Designing a minibinder against a DUF3768 protein

The target was a DUF3768 domain-containing protein from Pseudomonadota, and the sequence used may be just one domain of it. Its binding site consisted of a short, hydrophobic strand together with the neighbouring helices and loops.

Target sequence: MNRNDSNCGHTREQNINNNGVNIETELPAGEEQQTKARIRELNDRLRKAGRGGIVLMTNGIAALGLERVNAVFAAIAQFDAFSPDNDPWGEHDCASLELDGIRILWKIDYYDRDRQFHSPDPSDPKVTVRILTVMRSDEY

Starting binder, 72 residues: MTREEFAEILKKLLEELEEEGAKYITVVIKAKDGTLYYIGRIYNEEDLIEFLEDFEDSIPDFTGDYTVVLLN

Predicted structure:
Amino acid sequence: MNRNDSNCGHTREQNINNNGVNIETELPAGEEQQTKARIRELNDRLRKAGRGGIVLMTNGIAALGLERVNAVFAAIAQFDAFSPDNDPWGEHDCASLELDGIRILWKIDYYDRDRQFHSPDPSDPKVTVRILTVMRSDEY
Amino acid sequence: MTREEFAEILKKLLEELEEEGAKYITVVIKAKDGTLYYIGRIYNEEDLIEFLEDFEDSIPDFTGDYTVVLLN
Repeated sequence: MNRNDSNCGHTREQNINNNGVNIETELPAGEEQQTKARIRELNDRLRKAGRGGIVLMTNGIAALGLERVNAVFAAIAQFDAFSPDNDPWGEHDCASLELDGIRILWKIDYYDRDRQFHSPDPSDPKVTVRILTVMRSDEY
Repeated sequence: MTREEFAEILKKLLEELEEEGAKYITVVIKAKDGTLYYIGRIYNEEDLIEFLEDFEDSIPDFTGDYTVVLLN
């Protein structure tokens, strides 16, 4: 059974304590939803089409062989089982799935243009380097 | 190898897709530090141009350790 039952093994602590950093959360609520929708759109484009960012894989993924690597990326592109349980921020930025008995984890990270810090605005491709990394869950 | 040389290789492979019974090209690049880049699926020249534009900003000093596979 292929299901996504985890949050990619990472916690978004920025919003856990009810006070997110004021600078990042000073947008009106409607603009915040538009920004999240834009981030989700950009993430989906990278995940599904490989456009608008960098796509990486670990050696554990590469060791599966190119045929399985392509099947992994195809499964990631076709993944649609996002839910509030596994995607609480609605960004479609990470999930796990199982392919041929192998547990796969993928995640998207947002960096500034120098790739040294978090992006100042993940909804803006002009200031963001978006990186999708695919790995085996036992490498995480 | 230069990016122009790499692009020309990929263009020739795209021309061969139908003869090989393949539908797209997948490119994997191994950088000197061991990082593995997956370029994704390239079905046609328009896809190639778009991916090379993304690639240009991501791997500015392309040194040519790569694998290209024609896939169905």

The target's strand ran from Ile54 to Met57, preceded by a glycine-rich loop carrying Arg51 and followed by a helical surface that included Leu66, Asn70 and Phe73. The binder laid its second strand alongside it. All structures and binding changes described here were predicted by computation, not observed in experiments. Each design was made from, and compared with, the best one so far, called the reference, which at first was the starting binder.

1. The first design changed binder leucine 36 to proline and phenylalanine 51 to methionine. Leu36, in the second strand, shared a backbone hydrogen bond with target Met57 and lay against Met57 and Asn59; Phe51, in the second helix, had no steady contact. The binder was predicted to hold on more loosely than the reference. No reliable pose emerged, but proline lacks a backbone NH and may have disrupted strand pairing.

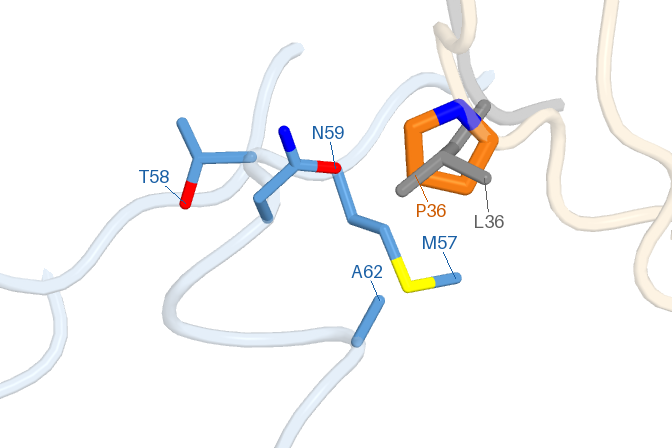
Leucine 36 to proline near target Met57, Asn59 and Ala62, with the old side chain gray, the new one orange and target residues blue. Each close-up shows one of several predicted models, with close polar atoms joined by dashes; the description keeps to bonds found in a majority of the models.

2. Leucine 36 went to methionine and tyrosine 38 to aspartate. On the same strand as Leu36, Tyr38 paired backbones with target Val55, touched the target's Val55, Val69 and Phe73, and hydrogen-bonded to its Asn70. The computed verdict was severe impairment. The binder could not be placed with confidence; a charge probably suited that hydrophobic patch poorly, though the two mutations were not separated.

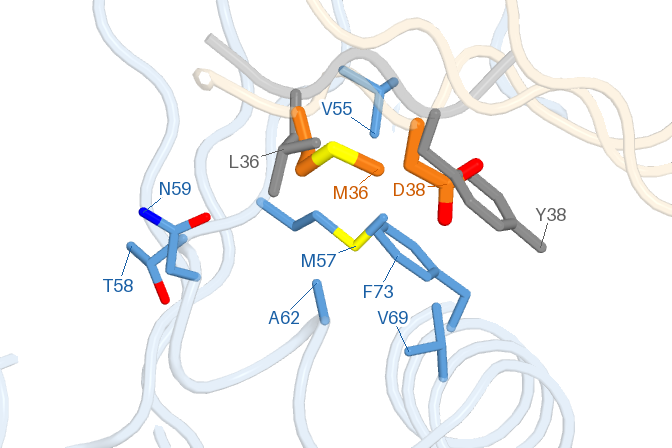
Leucine 36 to methionine and tyrosine 38 to aspartate, overlaid on the reference pose near target Val55, Met57 and Phe73.

3. Phenylalanine 55, in the second helix and without a steady contact, was changed to tyrosine. A large improvement in binding was predicted, and this design became the reference. Tyr55 rested on target Ile54 and hydrogen-bonded to the backbone of target Val55, while binder Ser58 gained a bond to target Arg115. The added hydroxyl probably anchored the helix to the target's strand.

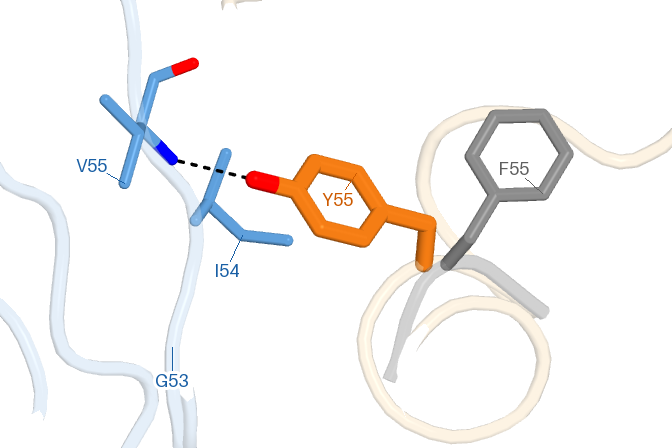
Phenylalanine 55 to tyrosine beside target Gly53, Ile54 and Val55.

4. Valine 28, which touched target Met57 from the first strand, was changed to tyrosine. The modelled grip was far looser than the reference's. With no trustworthy pose to inspect, crowding by the much larger ring was only a plausible explanation.

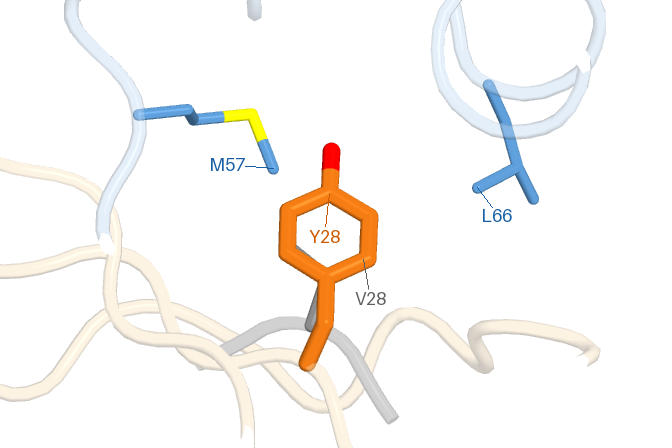
Valine 28 to tyrosine near target Met57 and Leu66.

5. Leucine 36, the partner of target Met57, went to proline, and leucine 71, which grazed target Asn70 from the third strand, to asparagine. The predicted verdict was severe impairment. The pose shifted: Pro36 met target Leu56, binder Tyr37 took over the backbone bond to Met57, and Tyr38 lost its own to target Val55. Asn71 stayed marginal. Proline had probably forced the strands out of register.

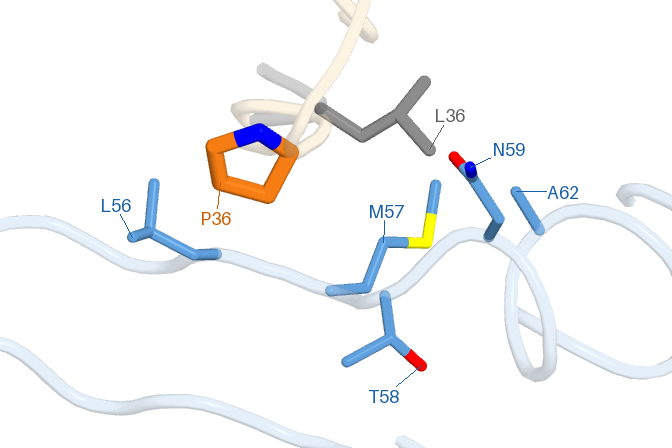
Leucine 36 to proline near target Leu56, Met57 and Asn59.

6. Glycine 40, a loop residue brushing target Ala49, went to phenylalanine, and tyrosine 55, which engaged target Ile54 and Val55, to tryptophan. The prediction was weaker binding. Neither new ring found a steady contact, and the binder shifted, losing the backbone bond from Leu36 to target Met57. Added bulk at either position, or the missing hydroxyl, could have been responsible.

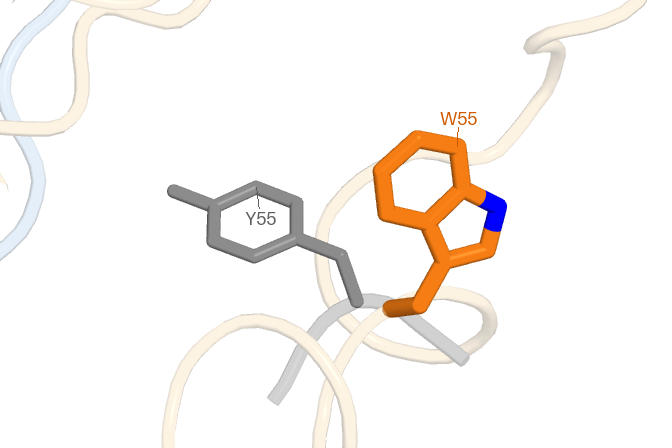
Tyrosine 55 to tryptophan, with the earlier binder overlaid on the new pose.

7. Leucine 36, lying on target Met57 and Asn59, went to arginine, and arginine 41, whose loop backbone bonded to target Arg51, to glutamate. The binder was expected to hold on far more loosely. Yet both backbone bonds survived, and Arg36 touched target Met57 and Ala62 and hydrogen-bonded to Asn59. The contacts did not explain the result.

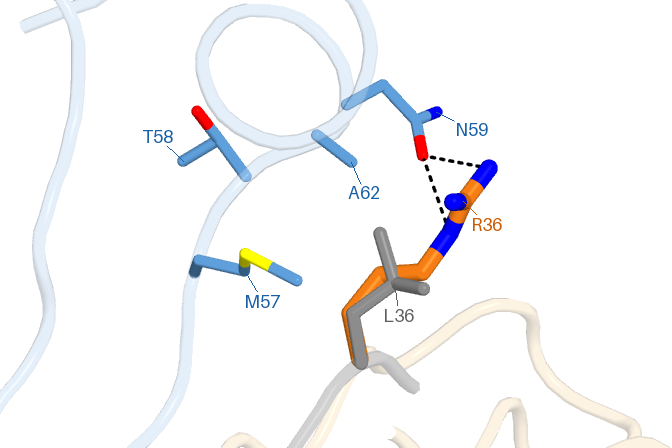
Leucine 36 to arginine beside target Met57, Asn59 and Ala62.

8. Arginine 41, with its backbone bond to target Arg51, went to proline, and binder valine 69, resting on target Leu66 from the third strand, to serine. The computed verdict was improvement, and both mutations entered the reference. Pro41 settled against target Ala49, while Ser69 and binder Thr26 both hydrogen-bonded to target Asn70. Binder Tyr38 also reached target Met57, and Phe51 target Gly50. A stiffer loop, better polar partners for Asn70, or both may have helped.

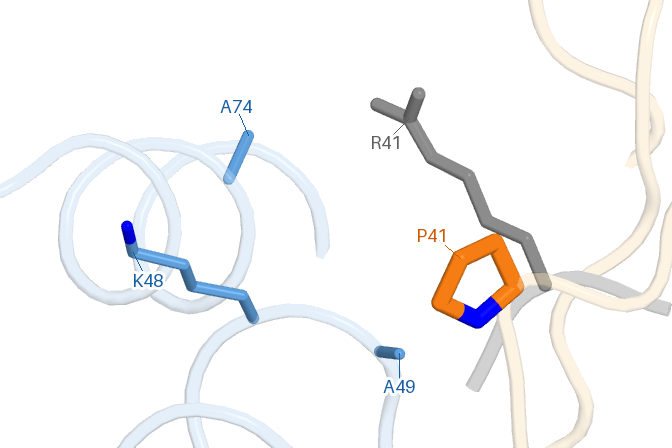
Arginine 41 to proline near target Lys48, Ala49 and Ala74.

9. Leucine 36, on target Met57 and Asn59, went to glutamine, and tyrosine 55, on target Ile54 and Val55, to aspartate. A large loss of binding was predicted. Gln36 kept the strand pairing and hydrogen-bonded to Asn59, but Asp55 made no steady contact. Losing the tyrosine's ring and hydroxyl was a likely contributor, though it was not isolated.

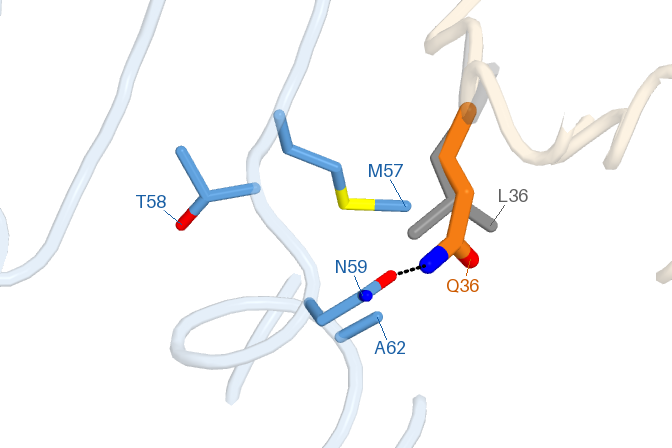
Leucine 36 to glutamine beside target Met57, Asn59 and Ala62.

10. Leucine 36 went to valine and tyrosine 37 to glutamate. The former lay on target Met57 and Asn59, and the latter covered target Ile54 and Leu56. The modelled hold was looser than the reference's. Val36 stayed paired with Met57, but Glu37 touched only Leu56, and binder Tyr55 lost both its contacts. The Tyr37 ring may have supported Tyr55 as well as covering hydrophobic surface.

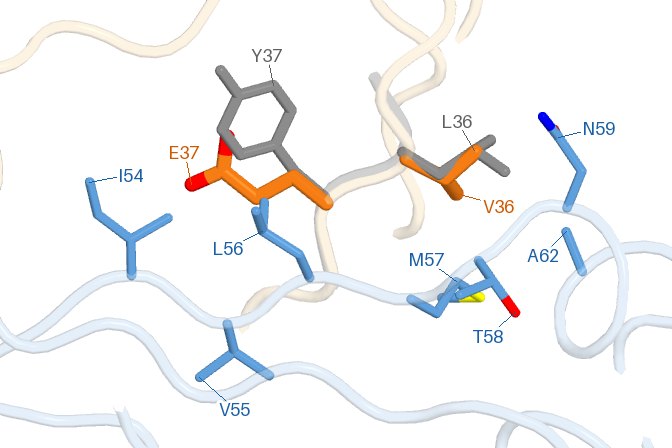
Leucine 36 to valine and tyrosine 37 to glutamate along target Ile54 to Asn59.

11. Leucine 17, in the first helix with no steady contact, went to alanine, and phenylalanine 51, now against target Gly50 and Arg51, to threonine. The predicted verdict was improvement, and both were carried forward. Neither new residue steadily touched the target, but binder Tyr38 regained packing with target Val55 and binder Asp57 formed a salt bridge with target Arg113. The benefit was presumably indirect, perhaps a resettling of the helices.

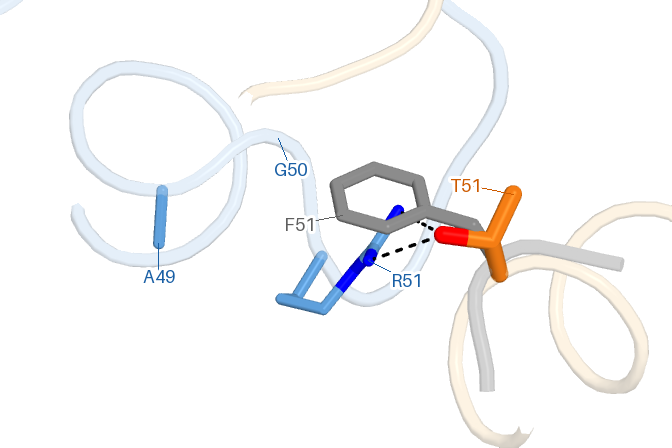
Phenylalanine 51 to threonine near target Ala49, Gly50 and Arg51.

12. Aspartate 47, which grazed target Arg51 from the second helix, went to alanine, and serine 69, bonded to target Asn70, to glutamate. Binding was predicted to suffer. Ala47 remained peripheral, Glu69 lay against target Leu66, and Asn70 lost its bonds to binder positions 26 and 69. Glutamate was probably too long for that arrangement.

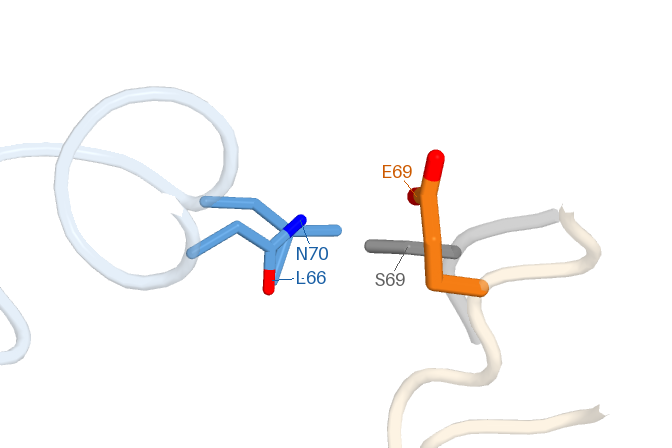
Serine 69 to glutamate beside target Leu66 and Asn70.

13. Tyrosine 55, the partner of target Ile54 and Val55, went to valine, and threonine 67, which brushed target Leu66 from the third strand, to phenylalanine. The computed hold was far looser, and no dependable pose was found. Valine could not supply the tyrosine's side-chain hydrogen bond, a likely cost, although Phe67 may have contributed.

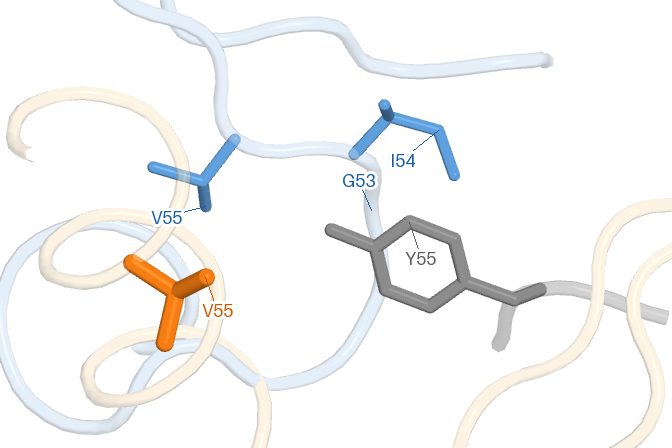
Tyrosine 55 to valine, overlaid on the reference pose near target Gly53, Ile54 and Val55.

14. Threonine 67 went to valine and leucine 71 to glutamine; they had only skimmed target Leu66 and Asn70, respectively. The predicted verdict was essentially no change, and the reference stood. Both replacements touched just as lightly, suggesting that these edge positions contributed little.

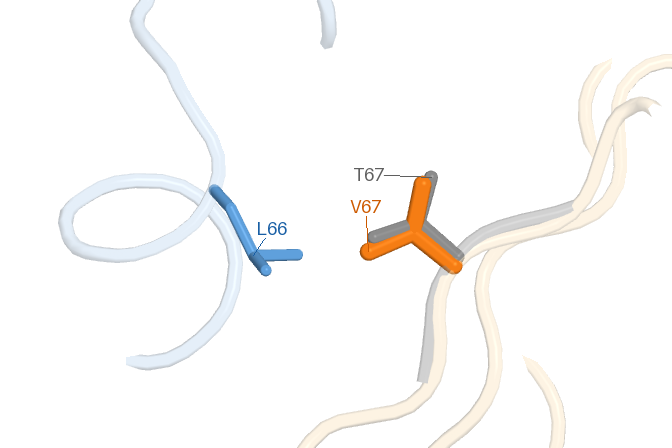
Threonine 67 to valine near target Leu66.

15. Serine 69, hydrogen-bonded to target Asn70, was changed to asparagine. The prediction was impaired binding. Asn69 kept that bond and added contact with target Leu66, but binder Thr26 lost its bond to Asn70, and Tyr38 its packing with target Val55. The larger side chain apparently satisfied its own partner at its neighbours' expense.

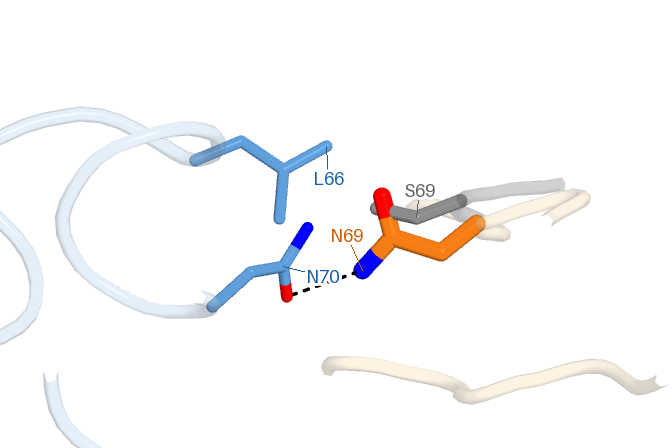
Serine 69 to asparagine beside target Leu66 and Asn70.

16. Leucine 36, on target Met57, Asn59 and Ala62, went to phenylalanine, and tyrosine 38, which reached the target's Val55, Met57, Val69, Asn70 and Phe73, to isoleucine. The binder was predicted to hold on far more loosely. Phe36 kept the leucine's contacts, whereas Ile38 lost target Val69 and Asn70, and binder Thr26, Val28 and Thr35 each lost a contact. Both backbone bonds persisted, so strand pairing alone seemed insufficient.

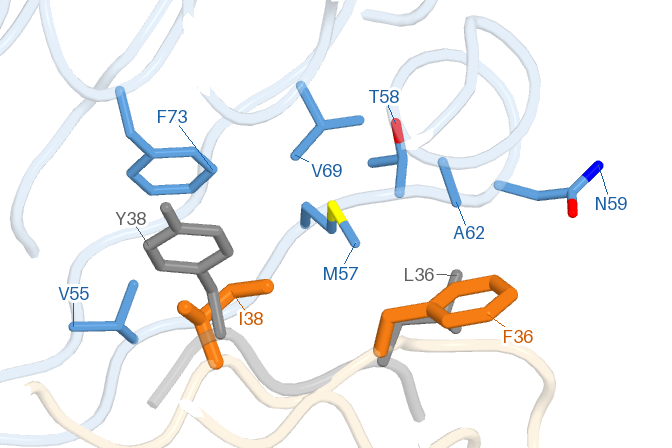
Leucine 36 to phenylalanine and tyrosine 38 to isoleucine near target Val55, Met57, Val69 and Phe73.

17. Tyrosine 37, over target Ile54 and Leu56, went to phenylalanine, and aspartate 54, bonded from the second helix to the backbone of target Gly52, to histidine. The computed verdict was impairment. Phe37 kept its packing, while His54 touched target Gly52 and Gly53 without the hydrogen bond. A compact carboxylate probably suited that loop's exposed backbone better, though the lost hydroxyl might also have mattered.

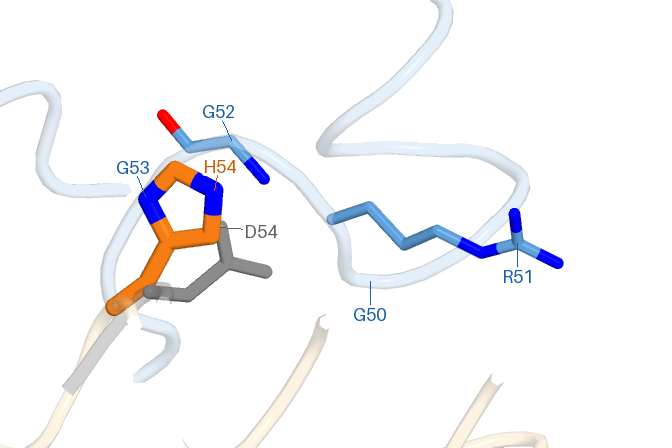
Aspartate 54 to histidine beside target Gly50 to Gly53.

18. Two loop residues changed: serine 58, now against target Ile54, to valine, and glycine 64, without a steady contact, to aspartate. For predicted binding this was a wash, and neither was kept. Val58 still touched Ile54 and Asp64 found no partner, so either small side chain seemed adequate at position 58.

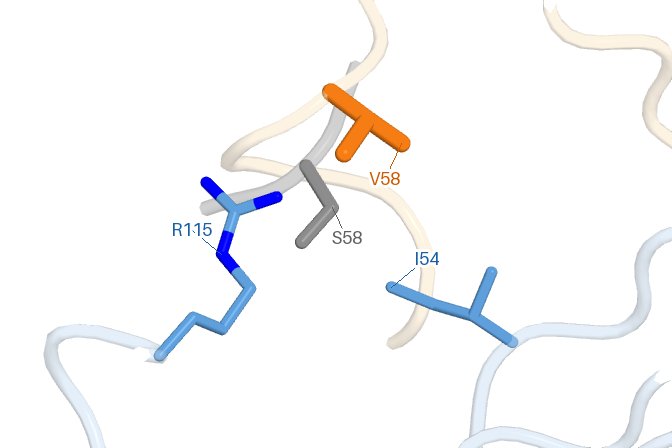
Serine 58 to valine near target Ile54 and Arg115.

19. Serine 69, bonded to target Asn70, went to alanine, and leucine 71, which only grazed that residue, to serine. The modelled grip was looser than the reference's. Ala69 touched target Leu66, Ser71 had no steady contact, and Asn70 again lost its bonds to binder positions 26 and 69. Small size without the hydroxyl was apparently not enough at position 69.

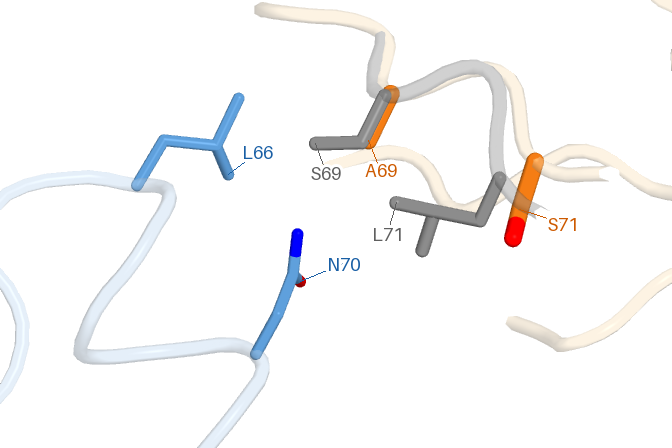
Serine 69 to alanine and leucine 71 to serine near target Leu66 and Asn70.

The best overall was design 11, predicted to bind far better than the start and with a confidently modelled interface. It carried leucine 17 to alanine, arginine 41 to proline, phenylalanine 51 to threonine, phenylalanine 55 to tyrosine and valine 69 to serine.

Final binder: MTREEFAEILKKLLEEAEEEGAKYITVVIKAKDGTLYYIGPIYNEEDLIETLEDYEDSIPDFTGDYTVSLLN

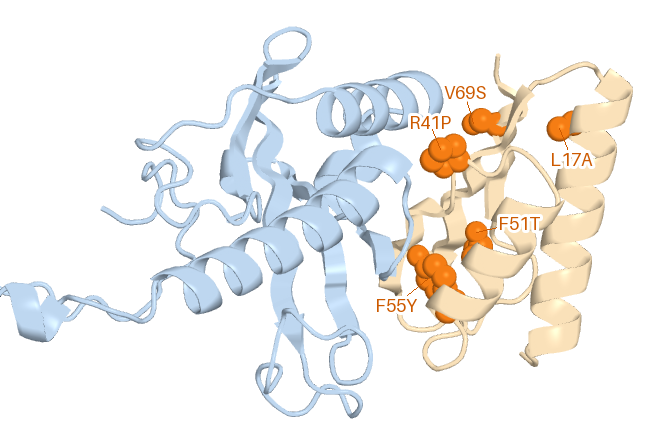
The final complex, with the target pale blue, the binder pale orange and side chains that differ from the start as orange spheres.

The predictions favored a binder strand paired with target Val55 and Met57 and lined with hydrophobic side chains: leucine at 36, an aromatic ring at 37 over target Ile54 and Leu56, and tyrosine at 38 reaching the target's Val69, Asn70 and Phe73. Those preferences came from paired mutations. Single mutations supported tyrosine at 55, whose hydroxyl reached the target's backbone, a compact valine at 28, and serine at 69, which shared target Asn70 with binder Thr26.

Around this core, the favored design set Pro41 against target Ala49 and offered the acidic Glu50, Asp54 and Asp57 to target Arg45, the Gly52 backbone and Arg113, respectively. The predictions disfavored designs with proline or charge in the pairing strand, a bulky ring at 28, or any tested replacement of Tyr55 or Ser69.